Engineer: The starting design is a nanobody against phosphoglycolate phosphatase from Pasteurellaceae.

Target: MKAIYIFDFDGTLADTLPLAFMCFRETFLKFNGELLSNLEIEQHFGGSEQAIIEKVVKGSPEQKQQAVEFFYQLYQANHSLYADCPEKIRTMLSKLKQKGKKIAVFTGKGRRSLDYSLTALGLTDYFDLTVSDDDIEHSKPAPDGLLKILDHFELTSEQAIYFGDSQADVISGQQANVETIKIEWISNPTSQVIIKE

Starting nanobody: EVQLVESGGGLVQAGGSLRLSCAASGSFSRFLQEGWYRQAPGKQRVVVASININGITRYSNSVKGRFTISRDNAKNTVYLQMNSLKPEDTAVYYCWLEAGYRQEYWGQGTQVTVSS

In silico complex, binder last:
């Protein structure tokens, strides 16, 4: 029996990737003068939003910091228009809480965007721990976040299960020796949320 | 399924104008953004202009001030008014629509050729 259920956030628990793409697009347009496609933006993914912006945005450290601030303000201001959490996900989280299971998030998002999304979607109280990319040394597909969660709860990898929507999640789970399930809960609206116990 | 059909392309002399249209049909969960991309011979497809759900328009530096994107919600159609055309604007122009996560749709493309 699993004691802890660990989830990626974007594309797994919530439909938040269109919001992230819009915010990056506007940020790169404003600060680099370049209007990028979703594919071009996705090629820069790796690390937190701040890390991506600091890598891609041209200019002084001050200009890079201004871009980071612009991104997060835009993220917060546009959350309700671009993002949502399906009821099937809320139902699943509620059932796990009722069974006394620990629930955690391991995400590639930065801490600011994660906290904005949790607040905007009313999800904050479901999670016993959230680990953002800002909280670890090595980003996915490194296992750092999963190992941090296991250490926090004093659990073994056999007591945990991890759900994500990307190959980076699968690799991270393999490296942490945590059973990992690749899901399509958001990308396939007709998919059912079925959790192994 | 969403279908996008472009029209309005053709041959035009430098300094001239064209108006591209993209009609969307079918169903999707929501409309977040639409736009136009172009692909010149031997080059990658690049974004030209976009319009989001709030009506905010964006343009690449190469077309800013010359091209105007607009949307007719009643006809579910997006337009690209292309003025002061240059030979470097010669490309296949594609309509693009983003309805949600991994719900992106493309038209078949329409050729624009600008002669000097």

How does it sit?

Analyst: Every structure and outcome here is computed, with nothing measured in an assay. Numbering runs sequentially along each chain, without an antibody scheme. In CDR1, Arg30 forms a salt bridge with target Asp15, Leu32 rests on target Pro18 and Tyr82, and Gln33 hydrogen-bonds to target Arg25. In CDR2, Ile53 lies against target Leu81 and Tyr82, and Arg58 pairs with target Glu26. CDR3 reaches target Asp165 through Tyr101, and target Asn38 through Glu98 and Glu104. Framework Tyr37 and Val47 meet target Ser37 and Leu35.

Engineer: With lysine in place of Gln33, how well does it bind?

Analyst: Far less well, the prediction says. Glutamine hydrogen-bonds to target Arg25, whereas the lysine variant has no reliably modelled pose. A positive charge facing that arginine is probably repelled. The starting design remains the incumbent, our best so far.

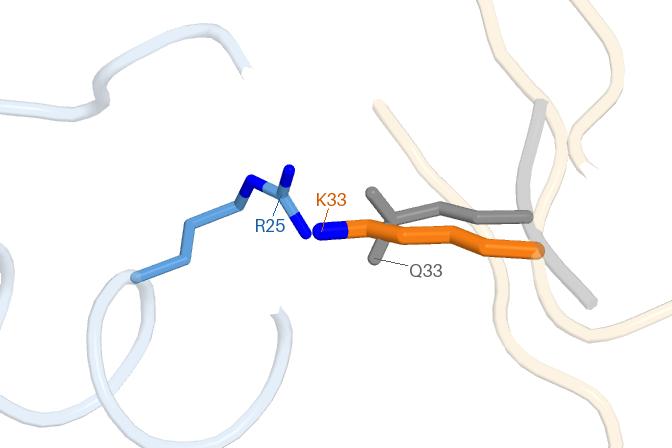
Lysine in place of Gln33 near target Arg25, with the old side chain gray, the new one orange and target residues blue. Only one of the repeated predictions is pictured each time, with dashes for its possible hydrogen bonds; only those that persist from model to model count as bonds in the text.

Engineer: How does binding shift, if at all, with valine in place of Ile53?

Analyst: It is predicted to shift upward, and this variant becomes the incumbent. Isoleucine leans on target Leu81 and Tyr82, while valine, one carbon smaller, holds no consistent contact here. The contacts don't explain the gain.

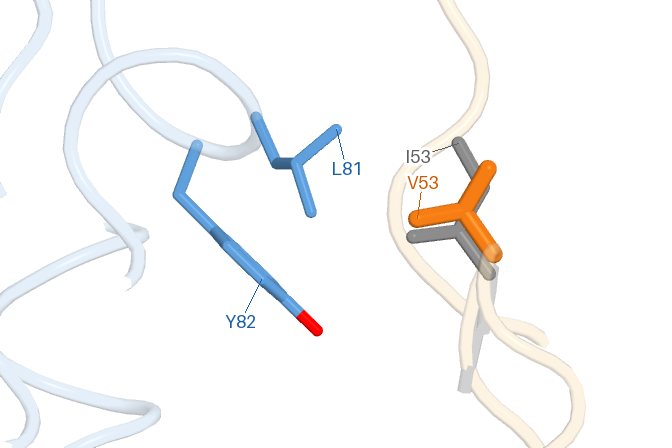
Valine in place of Ile53, with target Leu81 and Tyr82.

Engineer: A colleague thinks aspartate in place of Gln33 binds more poorly than the incumbent. Is that true?

Analyst: No, it is predicted to bind far more strongly, and it is carried forward. In the incumbent, glutamine only grazes target Arg25. Aspartate forms a salt bridge with it, and both touches and hydrogen-bonds to target Tyr82. Nearby, the binder's Val53 backbone and Asn54 gain hydrogen bonds to target Tyr82 and Asn78, though a few contacts lapse elsewhere. Together with the lysine result, this suggests that the site prefers a negative charge.

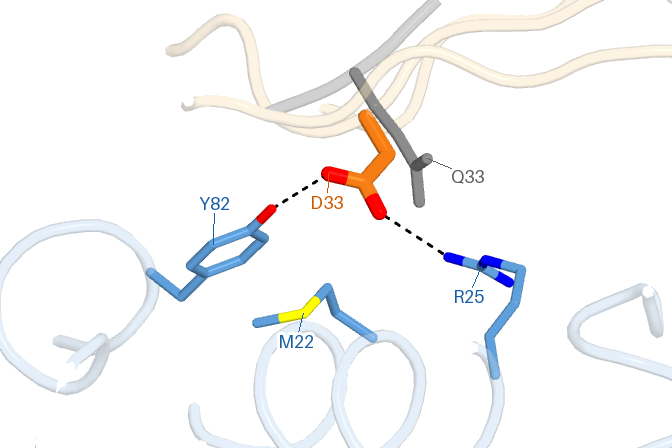
Aspartate in place of Gln33, with target Met22, Arg25 and Tyr82.

Engineer: Is histidine in place of Tyr101 an upgrade or a downgrade?

Analyst: A sideways move in predicted binding, so the incumbent stays. Both rings lie against target Gly11 and Leu17 and hydrogen-bond to target Asp165, while the backbone bonds to target Asp15. Histidine adds contact with target Ile186 and Ser187, but either polar ring seems to serve.

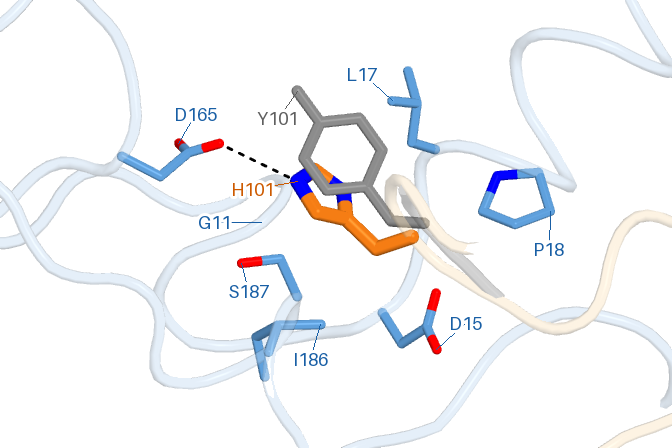
Histidine in place of Tyr101, with target Gly11, Asp15, Leu17, Asp165, Ile186 and Ser187.

Engineer: Does valine in place of Tyr59 make it a weaker binder?

Analyst: No, predicted binding is about the same, and we keep the incumbent. Either side chain at this CDR2 position merely brushes target Leu35, so there is probably little to gain or lose.

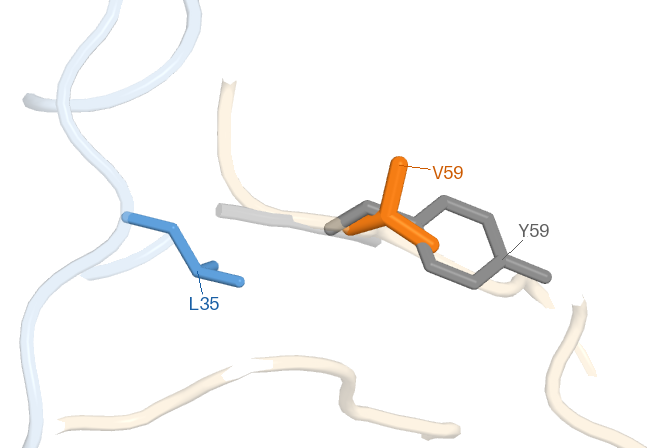
Valine in place of Tyr59, with target Leu35.

Engineer: How well does it bind with tyrosine in place of Asn52?

Analyst: Probably about as well as before, so the substitution isn't adopted. Asparagine hardly reaches target Glu26 and Tyr82. Tyrosine spreads over Met22, Arg25 and Glu26 on a target helix and hydrogen-bonds to that glutamate. However, the binder's Val53 loses its backbone bond to target Tyr82, which may offset the added contact.

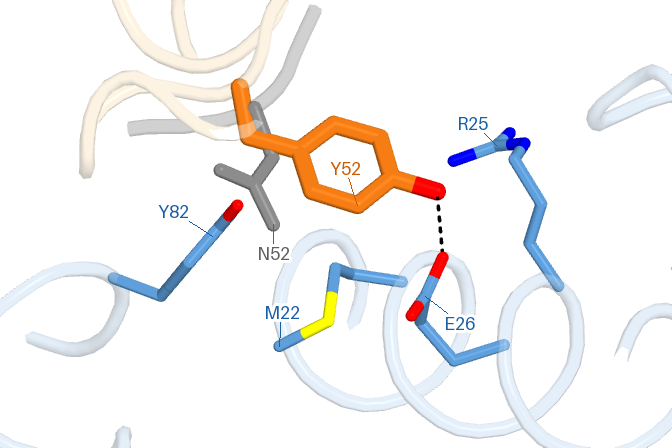
Tyrosine in place of Asn52, with target Met22, Arg25, Glu26 and Tyr82.

Engineer: Which way, if any, does tyrosine in place of Val53 move binding?

Analyst: Downward, by the prediction, so valine stays. In the incumbent, valine now sits against target Leu81 and Tyr82, with a backbone bond to the latter. Tyrosine does the same, so the contacts don't account for the drop. Since valine also beats isoleucine, I infer that a compact side chain suits this spot.

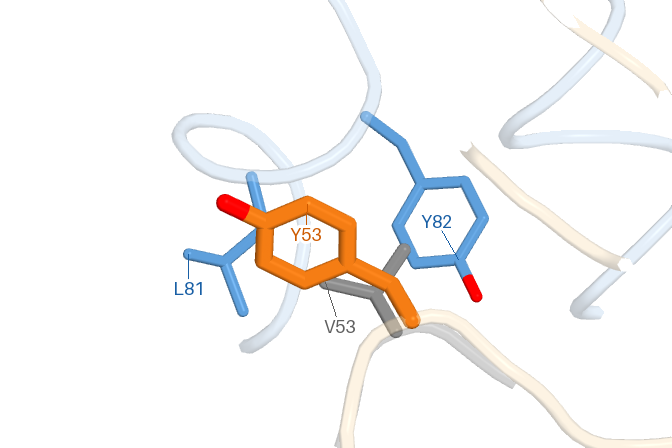
Tyrosine in place of Val53, with target Leu81 and Tyr82.

Engineer: My colleague expects leucine in place of Tyr101 to bind more poorly than the incumbent. Do you agree?

Analyst: Yes, the prediction sides with your colleague, and we drop it. Leucine keeps the backbone bond to target Asp15 and touches target Pro189, but gives up target Gly11, Leu17 and Asp165. The binder's Gln103 also loses its contacts. Unlike tyrosine and histidine, leucine has neither a flat ring nor a side-chain hydrogen-bond donor, which may be why it fares worse.

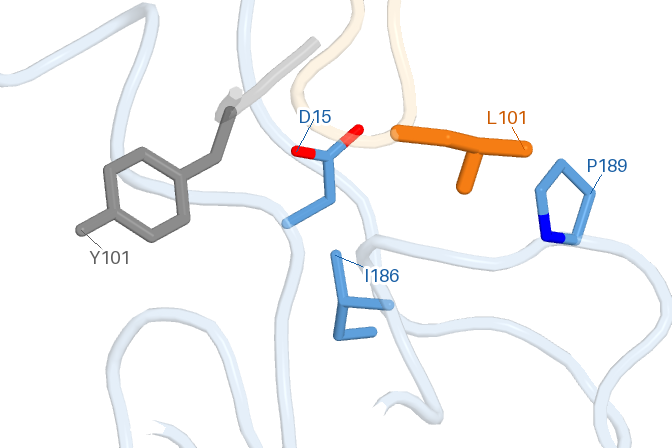
Leucine in place of Tyr101, with the old binder laid onto the new pose and target Asp15, Ile186 and Pro189 drawn.

Engineer: Take tyrosine in place of Asn52, histidine in place of Tyr101 and arginine in place of Gln103 together. Upgrade or downgrade?

Analyst: A predicted upgrade, and all three enter the incumbent. Tyr52 and His101 make the same contacts as they do singly. Gln103 bonds to the backbone of target Ile186 and touches target Pro189; arginine instead forms a salt bridge with target Asp15 and lies along target Ser187 and Pro189. The binder's Asp33 loses its bridge to target Arg25, and Val53 and Asn54 lose their hydrogen bonds. Crediting arginine is tempting, since the other two are neutral alone, but no variant separates it from their combined effect.

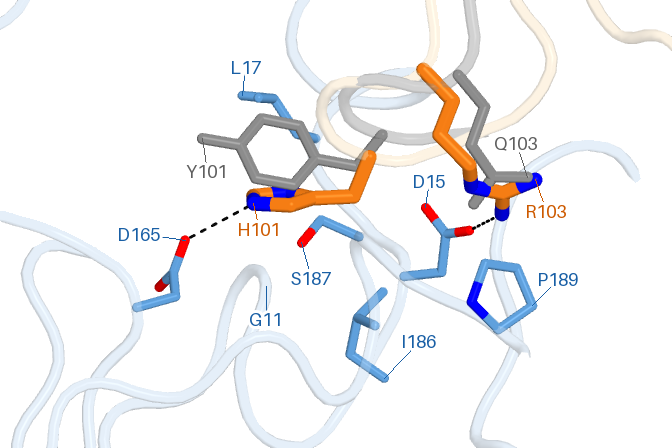
Histidine in place of Tyr101 and arginine in place of Gln103, with target Gly11, Asp15, Leu17, Asp165 and Pro189 among the residues drawn.

Engineer: Does lysine in place of Arg103 weaken binding?

Analyst: Yes, it is predicted to be weaker, so arginine stays. Lysine loses the bridge to target Asp15 and the contact with target Pro189, and only skims target Ser187. The binder's Arg30 takes over that aspartate, while His101 slips off target Gly11 and Leu17. Charge alone seems insufficient; arginine's longer reach and flat, branched tip probably matter.

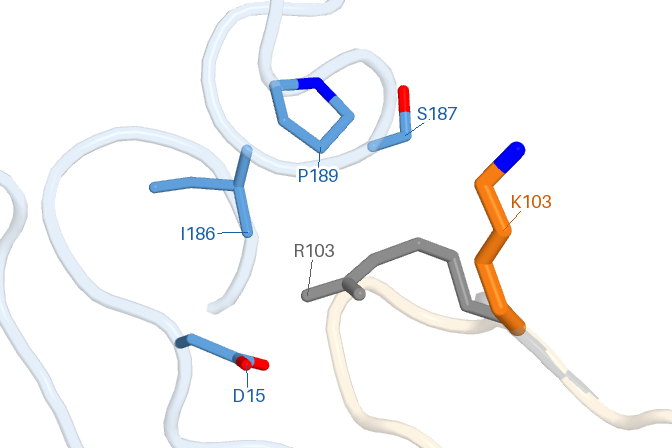
Lysine in place of Arg103, with target Asp15, Ile186, Ser187 and Pro189.

Engineer: And how well does it bind with glutamate in place of Tyr52?

Analyst: Probably far less well, and the incumbent stands. Glutamate keeps contact with target Met22, bridges to target Arg25 and bonds to target Tyr82, but abandons target Glu26. The binder's Asp33 regains target Arg25 while losing target Tyr82. Neutral asparagine and tyrosine are both tolerated, so I suspect the extra acid competes with Asp33 and sits poorly near the target's glutamate.

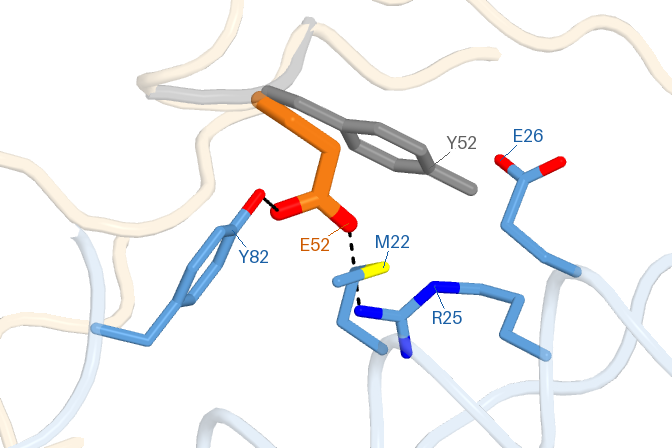
Glutamate in place of Tyr52, with target Met22, Arg25, Glu26 and Tyr82.

Engineer: How does binding respond to methionine in place of Arg102?

Analyst: It is expected to fall, so this isn't kept. Arginine lies against target Leu17 and forms a salt bridge with target Glu42. Methionine does neither and just grazes target Asp165. An uncharged chain cannot replace that ion pair, which may explain the loss.

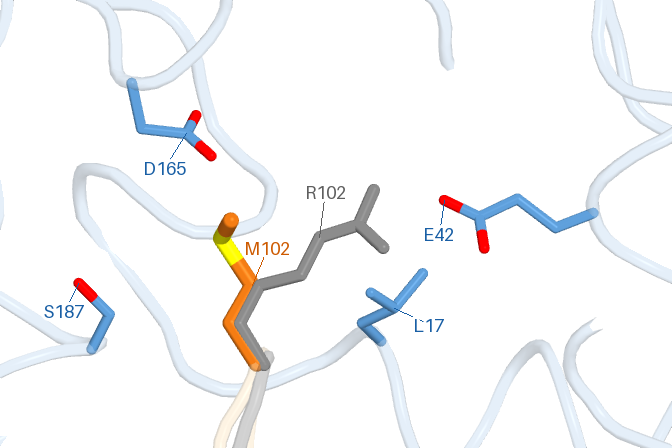
Methionine in place of Arg102, with target Leu17, Glu42, Asp165 and Ser187.

Engineer: My colleague says leucine in place of Arg102 also trails the incumbent. Is that so?

Analyst: Yes, its predicted binding is weaker, and Arg102 remains. Leucine settles against target Ser187, leaving target Leu17 and Glu42, while the binder's His101 loses contact with that serine. Both hydrophobic substitutions fall short, which points to a need for charge as well as length.

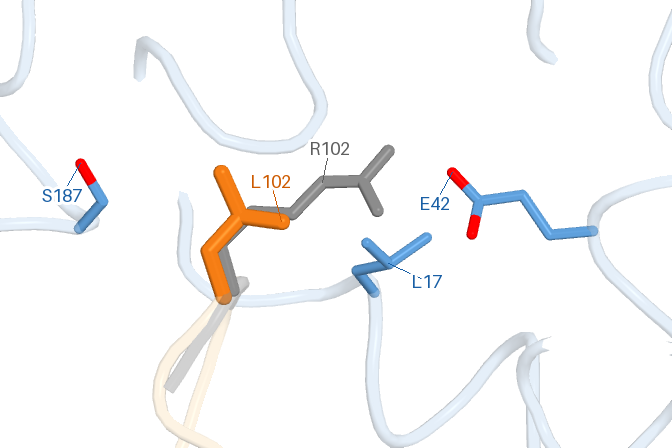
Leucine in place of Arg102, with target Leu17, Glu42 and Ser187.

Engineer: Would you call leucine in place of Glu98 an upgrade or a downgrade?

Analyst: A downgrade in predicted binding, so we keep glutamate. Both touch target Pro18, but only glutamate can hydrogen-bond to target Asn38. The binder's Arg102 also leaves target Leu17, so that polar link may help position CDR3.

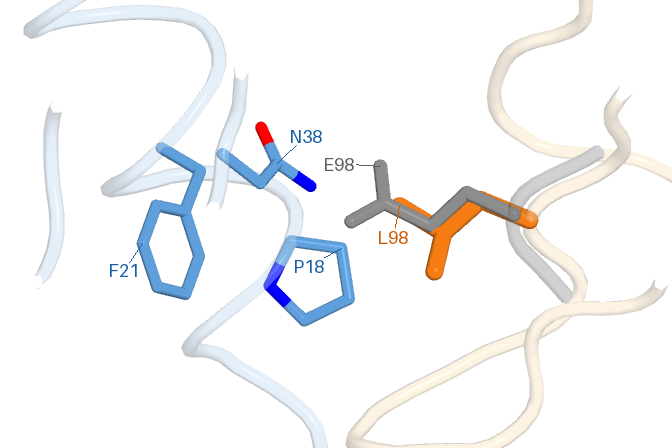
Leucine in place of Glu98, with target Pro18, Phe21 and Asn38.

Engineer: Is the binder weaker with threonine in place of Gly100?

Analyst: Yes, weaker as modelled, and glycine stays. Glycine lightly touches target Asp15 and Pro18, and threonine only the aspartate. The larger change is next door, where the binder's His101 loses target Gly11, Leu17 and Asp165. Glycine may allow a backbone shape, or a close approach, that branched threonine cannot.

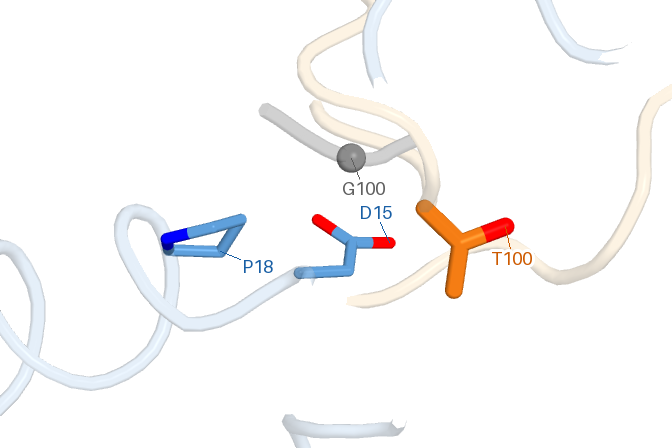
Threonine in place of Gly100, with target Asp15 and Pro18.

Engineer: How well does it bind with tyrosine in place of Leu32, tyrosine in place of Asp33 and arginine in place of Glu104?

Analyst: Far less well, by the prediction, so none is adopted. Tyr32 keeps leucine's contacts with target Pro18 and Tyr82. Tyr33 trades aspartate's hold on target Tyr82 for contact and a hydrogen bond with target Arg25. Where Glu104 scarcely meets target Asn38, arginine bridges to target Glu42, and the binder's Arg102 loses both that partner and target Leu17. Removing the acid and displacing Arg102 are plausible costs, but no single substitution can be blamed.

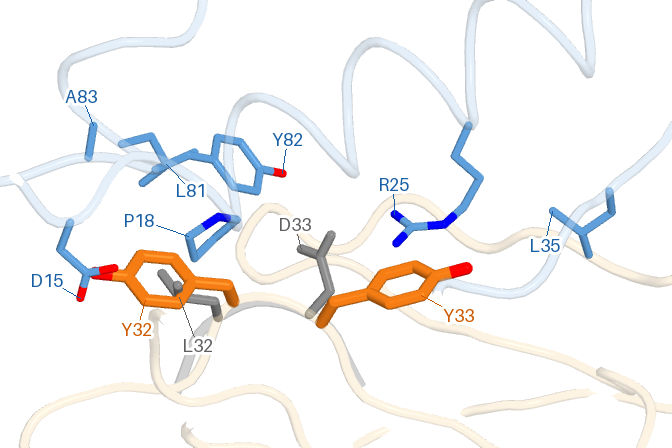
Tyrosine in place of both Leu32 and Asp33, with target Pro18, Arg25 and Tyr82 among the residues drawn.

Engineer: Which design comes out best overall?

Analyst: The one carrying Asp33, Tyr52, Val53, His101 and Arg103. It is predicted to bind far better than the start, with a confidently modelled interface.

Final nanobody: EVQLVESGGGLVQAGGSLRLSCAASGSFSRFLDEGWYRQAPGKQRVVVASIYVNGITRYSNSVKGRFTISRDNAKNTVYLQMNSLKPEDTAVYYCWLEAGHRREYWGQGTQVTVSS

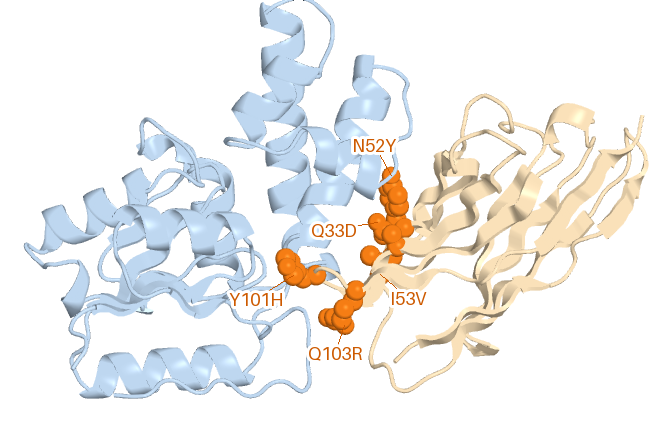
The whole final complex, with the target pale blue, the binder pale orange and the side chains that differ from the start as orange spheres.

Engineer: So what does this target want from a binder?

Analyst: Around target Tyr82, the predictions favor aspartate at binder position 33 and compact valine at 53. The aspartate ends up holding that tyrosine, and its bridge to target Arg25 is dispensable. Position 52 accepts a neutral polar side chain. The binder's Leu32, Arg58 and framework Tyr37 and Val47 supply further contact, though none is varied alone.

In CDR3, they favor glutamate at 98 for target Asn38, glycine at 100, and a hydrogen-bonding ring at 101 for target Asp165. Arginines at 102 and 103 pair with target Glu42 and Asp15 while lying along neighbouring residues.

They disfavor lysine at 33 or 103, glutamate at 52, bulk at 53 or 100, and aliphatic replacements at 98, 101 and 102. A new salt bridge is no guarantee of better predicted binding, especially when it takes a partner from another binder residue.